User: The target is a MerR HTH family regulatory protein from Actinomycetes. How does the starting design, a 71-residue minibinder, sit on it?

Target: MTEKREYRTEELAREAGITVRTLRFYRERKLLPPPRREGRIAWYDDHHLARLRTIAALLERGHTLTGIAELADALDHGRGVADLLGVDGPTEEEPIHLTPEELAARFEGQVTPENLAASLDLGYLGIDGDEIVHISRRLLDVSSALVREGIPLAEVLAAGVRVREHADALAELFTALILRHATEEDLPRLRPLARSVMEAELSLALDRRLRKGN

Starting design: MDLEEEIEEVFKKFFKAFFIFVKVFEAQNKGDDDDDDDDDDKDKQLKQYFAEFFLLFEADLDKLKKKKKKQ

Computed backbone of the complex, before any changes:
């Protein structure tokens, strides 16, 4: 009984609709993960075939092999939280690792293609081996809580985009202000003051809105 | 960031999104234990979802192309 299909090089090329020469070229460009080895024999599997079909589809739409190779490499090696944010080291946010089951359960069937795309645009999610990484436990918890209160995840994520725009502007403002009067070595010490200002001003703004609504 | 780098970031988003979705999809469908023939149907569904993700990717690329032409 065969549970998985494996391919020799010639079989894989035939099933993918490419030449053996093209397959070896993709292998040399690291567009495929390495095969399983039995002595000198290389064995490929259905994941290799799916990758080749993806490459073919992307090439038909005019994308470059260099771009595809860089993306395939990123997917094979996994990335830490710094890669998600584009920074050199850990952030002050505590990341959280989730199984796929845990992510699905948190959002009650709202893990859709559109919502995943939006989450990735915000830089919230990454991959670490077989696990999913969210860059911030507290953002995950707040998002999950809002969904449980009946707000669709798509609307939570759309609001997150707007909040990110304001947070970026505030971060730029406070960084520039602090660096006019202090050094980069002072930023970690002064950072909580910037956070406190934002929290206080939001609280006041919400009070103004609620009084007008009454 | 130049146009080629922006295009590469859209690629990375597309593959991350699809990979995460496949893992979640398989986890949500693991409870059905009565029929092994469903593997072909799941493969067809995954191919359809791949096309859906690819359309989202193309929409992002179109936005980048329109932004560049207006400059």
């Amino acid at each position: 009984m065969t549970e998985k299909r494996e391919y020799r090089t010639e079989e894989l090329a035939r099933e993918a609709g490419i030449t053996v020469r093209t397959l070896r070229f993709y292998r040399e460009r690291k567009l495929l993960p390495p095969p399983r080895r039995e002595g000198r024999i290389a064995w490929y599997d259905d994941h290799h075939l799916a990758r080749l079909r993806t490459i073919a589809a992307l090439l038909e739409r005019g994308h470059t092999l260099t771009g595809i190779a860089e993306l395939a490499d990123a997917l094979d090696h996994g990335r830490g939280v710094a890669d998600l944010l584009g920074v050199d080291g850990p952030t002050e946010e505590e990341p959280i690792h989730l199984t796929p089951e845990e992510l699905a359960a948190r959002f009650e069937g709202q893990v859709t293609p559109e919502n995943l795309a939006a989450s990735l645009d915000l830089g919230y999610l990454g991959i670490d081996g077989d696990e999913i990484v969210h860059i911030s436990r507290r953002l995950l918890d707040v998002s999950s809580a809002l969904v449980r209160e009946g707000i669709p995840l798509a609307e939570v994520l759309a609001a997150g985009v707007r909040v990110r725009e304001h947070a970026d502007a505030l971060a730029e403002l406070f960084t520039a202000l602090i660096l006019r009067h202090a050094t980069e070595e002072d930023l970690p010490r002064l950072r909580p003051l910037a956070r406190s200002v934002m929290e206080a001003e939001l609280s006041l703004a919400l009070d103004r809105r609620l009084r007008k609504g009454n | 960031m130049d146009l080629e780098e922006e295009i590469e970031e859209v690629f990375k988003k597309f593959f991350k999104a699809f990979f995460i979705f496949v893992k979640v999809f398989e986890a949500q469908n693991k409870g059905d234990d009565d029929d092994d023939d469903d593997d072909d149907d799941k493969d067809k569904q995954l191919k359809q979802y791949f096309a859906e993700f690819f359309l989202l990717f193309e929409a992002d690329l179109d936005k980048l192309k329109k932004k560049k032409k207006k400059q």

Reply: Its two helices have no reliably predicted position on the target. All structures and binding effects here are computed by a model, not measured.

User: Take A27->N in binder helix 1 and F53->Y in helix 2, neither with known contacts. What consequence do they have for binding?

Reply: Binding is predicted to weaken. Both add polarity, but the binder remains unplaced, so no contacts explain the loss. The starting design stays.

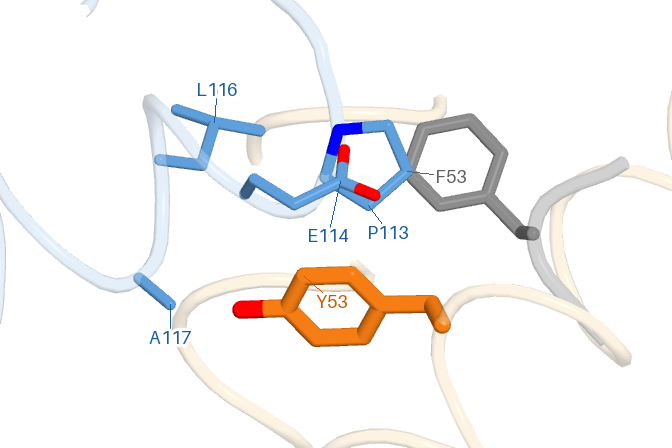
F53->Y near target P113, E114 and L116, with the old side chain gray, the new one orange and target residues blue. Each close-up shows one of several predicted models, with close polar atoms joined by dashes; the discussion ignores those that don't recur across predictions.

User: Verdict on Q28->N in helix 1 with F50->W in helix 2, also without known partners?

Reply: Neutral, by prediction. The shorter amide and larger ring still yield no dependable pose, and neither is kept.

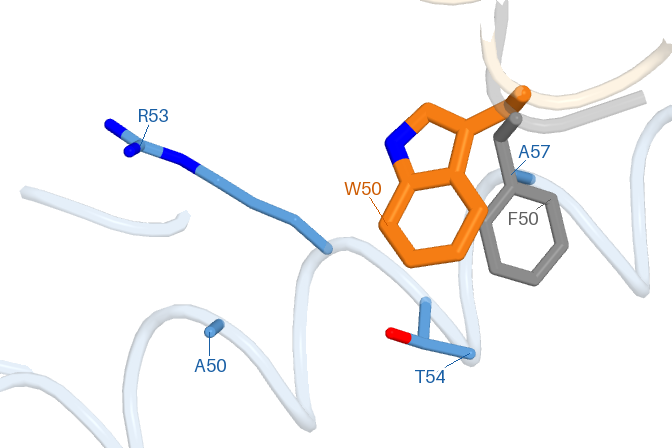
F50->W near target A50, R53 and T54, with the old binder laid onto the new pose.

User: After K16->T in helix 1 and L56->I in helix 2, again without established contacts, does the binder bind more or less avidly?

Reply: More avidly, the model suggests, and this becomes the best design so far. A credible pose appears, with T16 against target L120, G126 and I127, and I56 against target P113 and E114. Compact threonine may suit that largely nonpolar patch better than long, charged lysine, though the two changes cannot be separated.

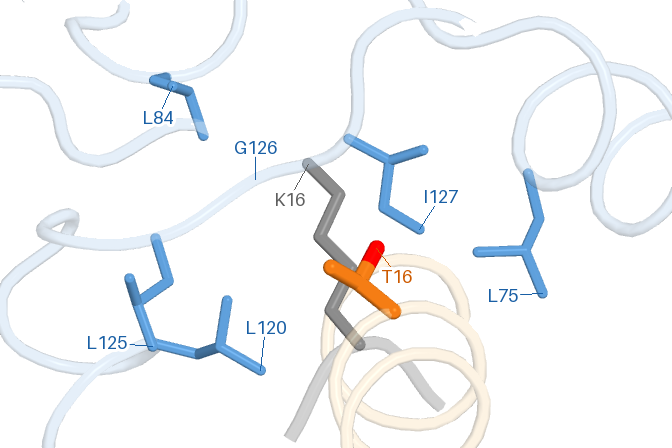
K16->T near target L120, G126 and I127.

User: In helix 2, F50 has no consistent partner, while F53 rests on target P113 and L116. Is F50->Q with F53->L an improvement or a regression?

Reply: A predicted improvement, and both carry forward. Q50 grazes target R53, and L53 keeps P113. The binder shifts: its K12 gains target G78 and a salt bridge to D83, its K13 reaches target A117, and its F15 leaves target L71. Shedding two bulky rings may let it settle better.

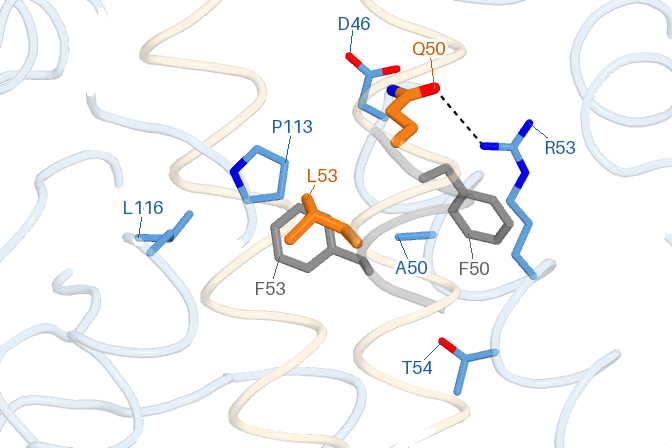
F50->Q and F53->L near target R53, P113 and L116.

User: Binder T16 now hydrogen-bonds to the target's R79 backbone and lies against L120 and I127. Binder E52 touches target P113, near the similarly charged E114. Do T16->Q and E52->I reduce affinity?

Reply: Yes, predicted affinity falls sharply and the pose becomes uncertain, so both are dropped. Removing a charge repulsion should help, which casts suspicion on the longer glutamine, but either change could be responsible.

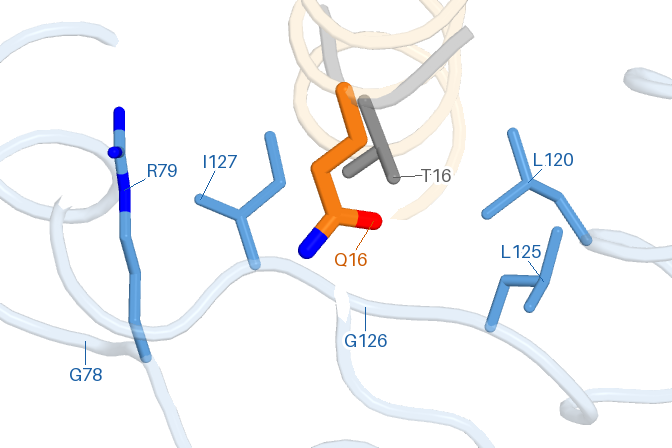
T16->Q near target R79, L120 and I127.

User: A17 in helix 1 only brushes target L116 and L120. What does A17->G do to binding?

Reply: Modelled binding becomes weaker, so alanine stays. Glycine brushes the same residues, but binder K13 loses target A117. Glycine's flexibility may destabilize the helix.

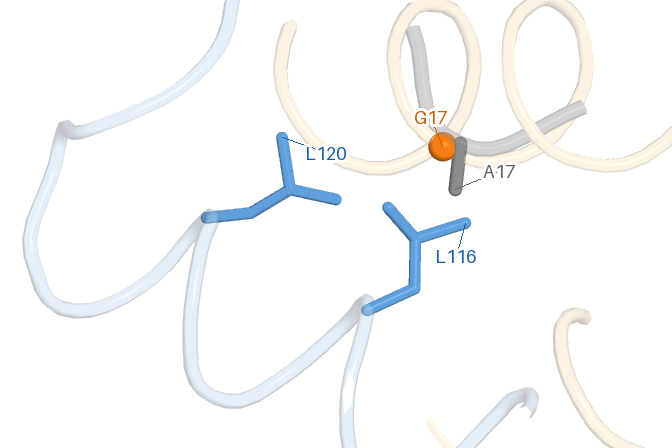
A17->G near target L116 and L120.

User: E26 in helix 1 sits near target D46, and both are negative. Verdict on E26->R?

Reply: Neutral in the predictions, and it is not adopted. R26 forms a salt bridge with D46, while binder K13 loses target A117. The loss may offset the gain, or the bridge may simply be worth little.

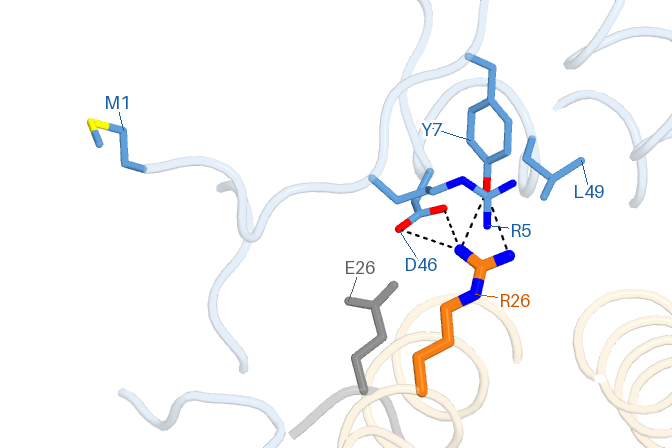
E26->R near target D46.

User: Binder Q28 contacts target A104, and Y49 in helix 2 contacts target P113. After Q28->E and Y49->Q, is binding more or less avid?

Reply: Much less avid, by prediction, with no trustworthy pose. Both are set aside. The added charge or the lost ring could be the cause, and this variant cannot say which.

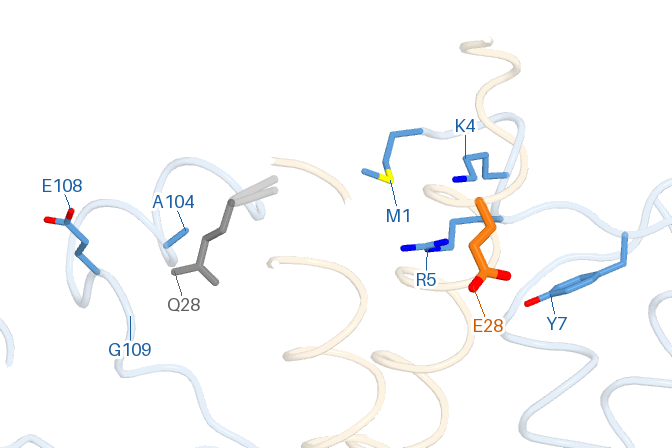
Q28->E near target A104 and G109, with the variant laid onto the earlier pose.

User: F19 in helix 1 lies against target H47, I127 and D130, and binder L53 against target P113. Is F19->W with L53->Y an improvement or a regression?

Reply: A large predicted regression, so neither stays. W19 loses H47, Y53 keeps P113, and the binder moves. Its K12 trades target G78 and the D83 salt bridge for L71, and its K13 loses target A117. Binder F11 reaches target H63, but binder E8 approaches the like-charged target E70. One or both larger side chains may push the binder out of place.

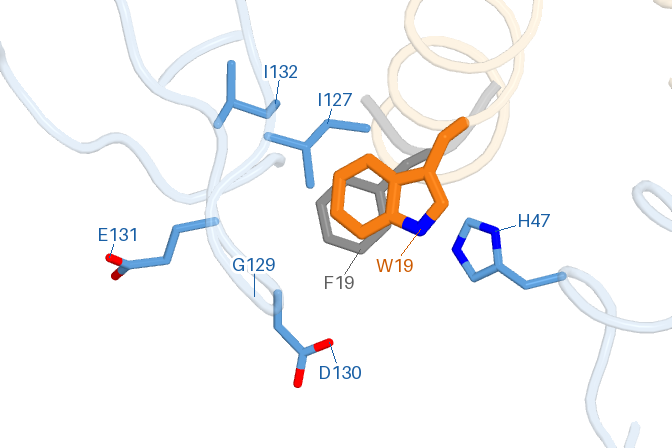
F19->W near target H47, I127 and D130.

User: Does Q28->R, at the contact with target A104, reduce affinity?

Reply: Yes, computed affinity drops steeply and no reliable pose remains. Glutamine stays. A long, charged side chain may fit poorly against that small nonpolar residue.

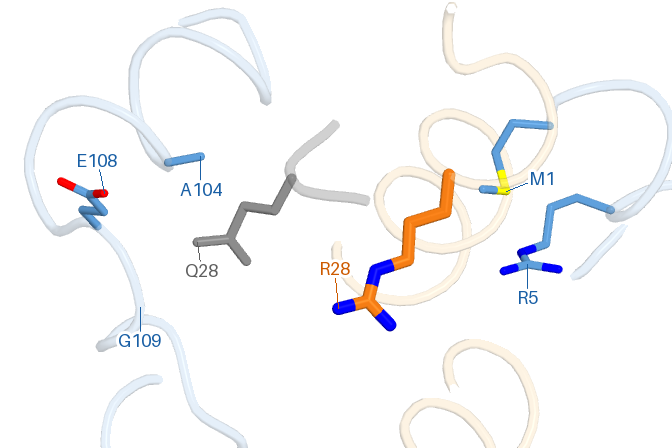
Q28->R near target A104, E108 and G109, with the variant laid onto the earlier pose.

User: What consequence does T16->W have, where threonine meets target R79, L120 and I127?

Reply: Binding is expected to become far weaker, and the model can no longer place the binder. Threonine stays. Tryptophan lacks its hydroxyl and is much bulkier. Since lysine and glutamine also appear in unplaced designs, space here is probably tight.

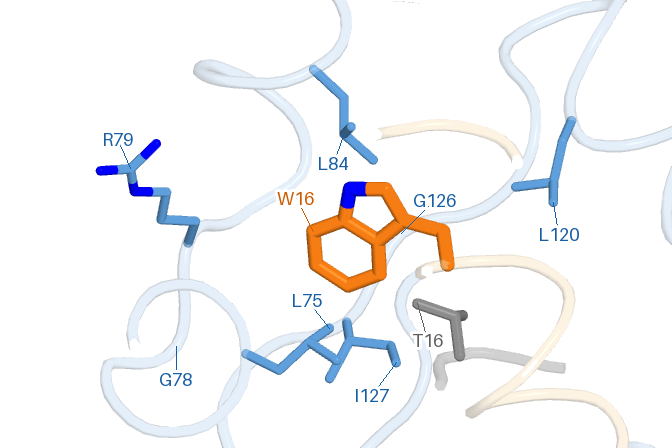
T16->W near target R79, L120 and I127.

User: F11 in helix 1 nestles against target L58, L71 and L75. Verdict on F11->Q?

Reply: Strongly detrimental, the model predicts, and it is discarded. Q11 retains only L71. Binder F15 gains target T54 and L71, and binder I20 gains target I127, but binder K12 and K13 lose target G78, D83 and A117. A polar amide likely cannot replace a ring among three leucines.

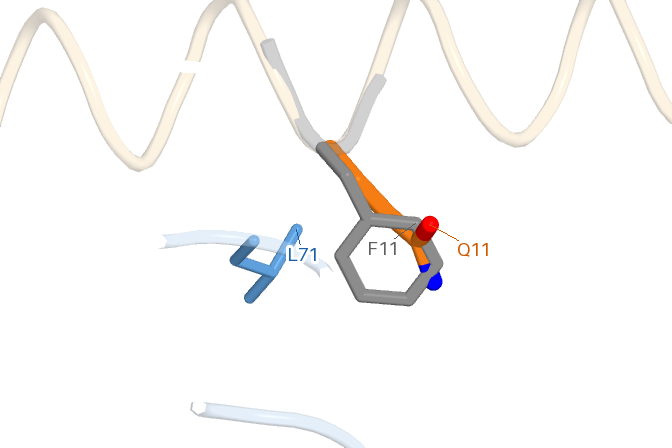
F11->Q near target L71, with the old binder laid onto the new pose.

User: F15 in helix 1 touches target D76, H77, G78 and I127. After F15->M, is binding more or less avid?

Reply: Less avid in the model, so phenylalanine stays. M15 turns to target T54 and L75, and binder E58 gains a salt bridge with target R61. A flat ring probably covers the target loop around H77 better than flexible methionine.

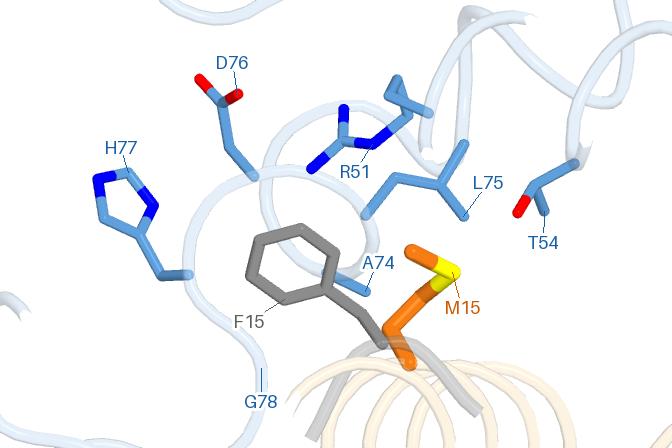
F15->M near target T54, L75, H77 and G78.

User: Is Y49->Q alone, at the contact with target P113, an improvement or a regression?

Reply: An improvement in predicted binding, making this the best design so far. Q49 still touches P113, so a ring seems unnecessary. Binder E58 gains a salt bridge with target R61, and binder F18 loses target A50. That bridge also appears with F15->M, so it cannot fully explain the gain.

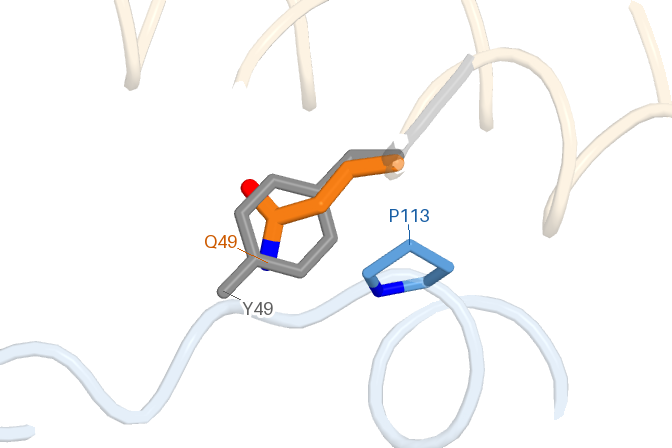
Y49->Q near target P113, with the old binder laid onto the new pose.

User: F21 in helix 1 rests on target P113 and L116. Does F21->L reduce affinity?

Reply: No, predicted affinity increases, and leucine is kept. L21 holds both partners, while binder E58 loses its packing against target R61. The contacts show no clear gain, though a smaller hydrophobe may fit more comfortably.

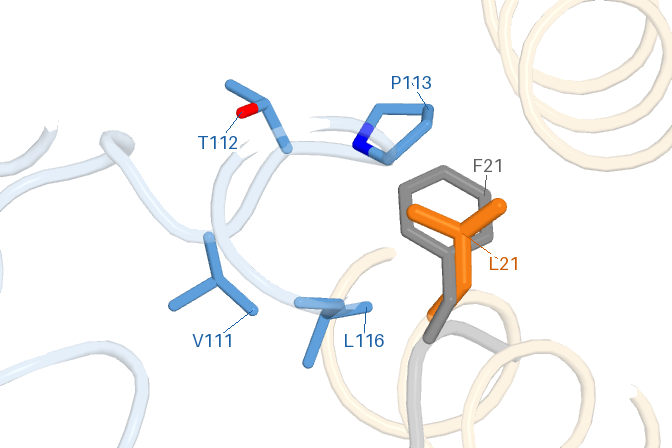
F21->L near target P113 and L116.

User: Binder Q28 still contacts target A104. What does Q28->E alone do to binding?

Reply: Predicted binding becomes far weaker and the pose is lost, so glutamine stays. This points to Q28->E as the harmful half of its earlier pairing with Y49->Q. Glutamate is about glutamine's size, and arginine also fares badly, so the position probably resists either charge.

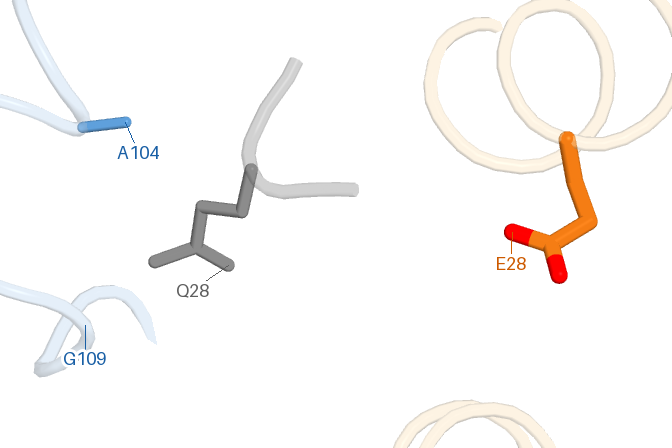
Q28->E near target A104 and G109, with the variant laid onto the earlier pose.

User: Which design is best overall?

Reply: The one combining K16->T, F21->L, Y49->Q, F50->Q, F53->L and L56->I. It is predicted to bind far better than the start, with a confidently modelled interface.

Its sequence: MDLEEEIEEVFKKFFTAFFILVKVFEAQNKGDDDDDDDDDDKDKQLKQQQAELFLIFEADLDKLKKKKKKQ

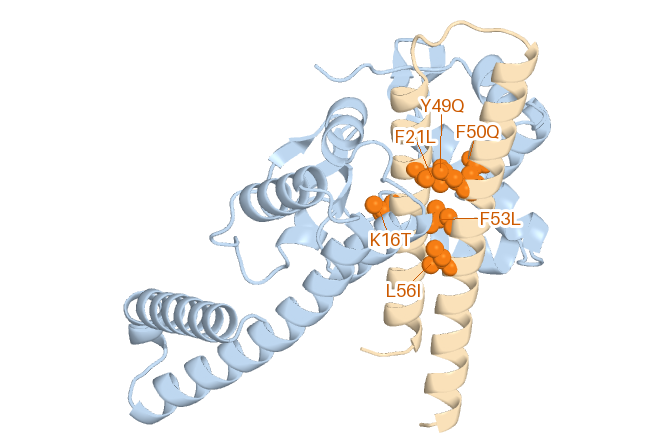
The final complex, with the target pale blue, the binder pale orange and side chains that differ from the start as orange spheres.

User: What does this target want from a binder?

Reply: The predictions favor an interface carried mainly by binder helix 1. They prefer an aromatic F11 against target L58, L71 and L75, another at F15 beside target H77 and G78, and a small T16 hydrogen-bonding to the target's R79 backbone. A17 supports the helix, and neutral Q28 meets target A104. Binder F19 and I20 add hydrophobic packing, though neither is tested alone.

Around target P113, they favor moderate side chains over rings: binder L21 and Q49, with L53 and I56 supported only by paired changes. Salt bridges, such as binder K12 with target D83, accompany the favored pose, but adding one does not guarantee a gain.

In the binder, the predictions argue against a polar residue at 11, methionine at 15, bulk at 16, glycine at 17, charge at 28, and enlarging 19 and 53 together.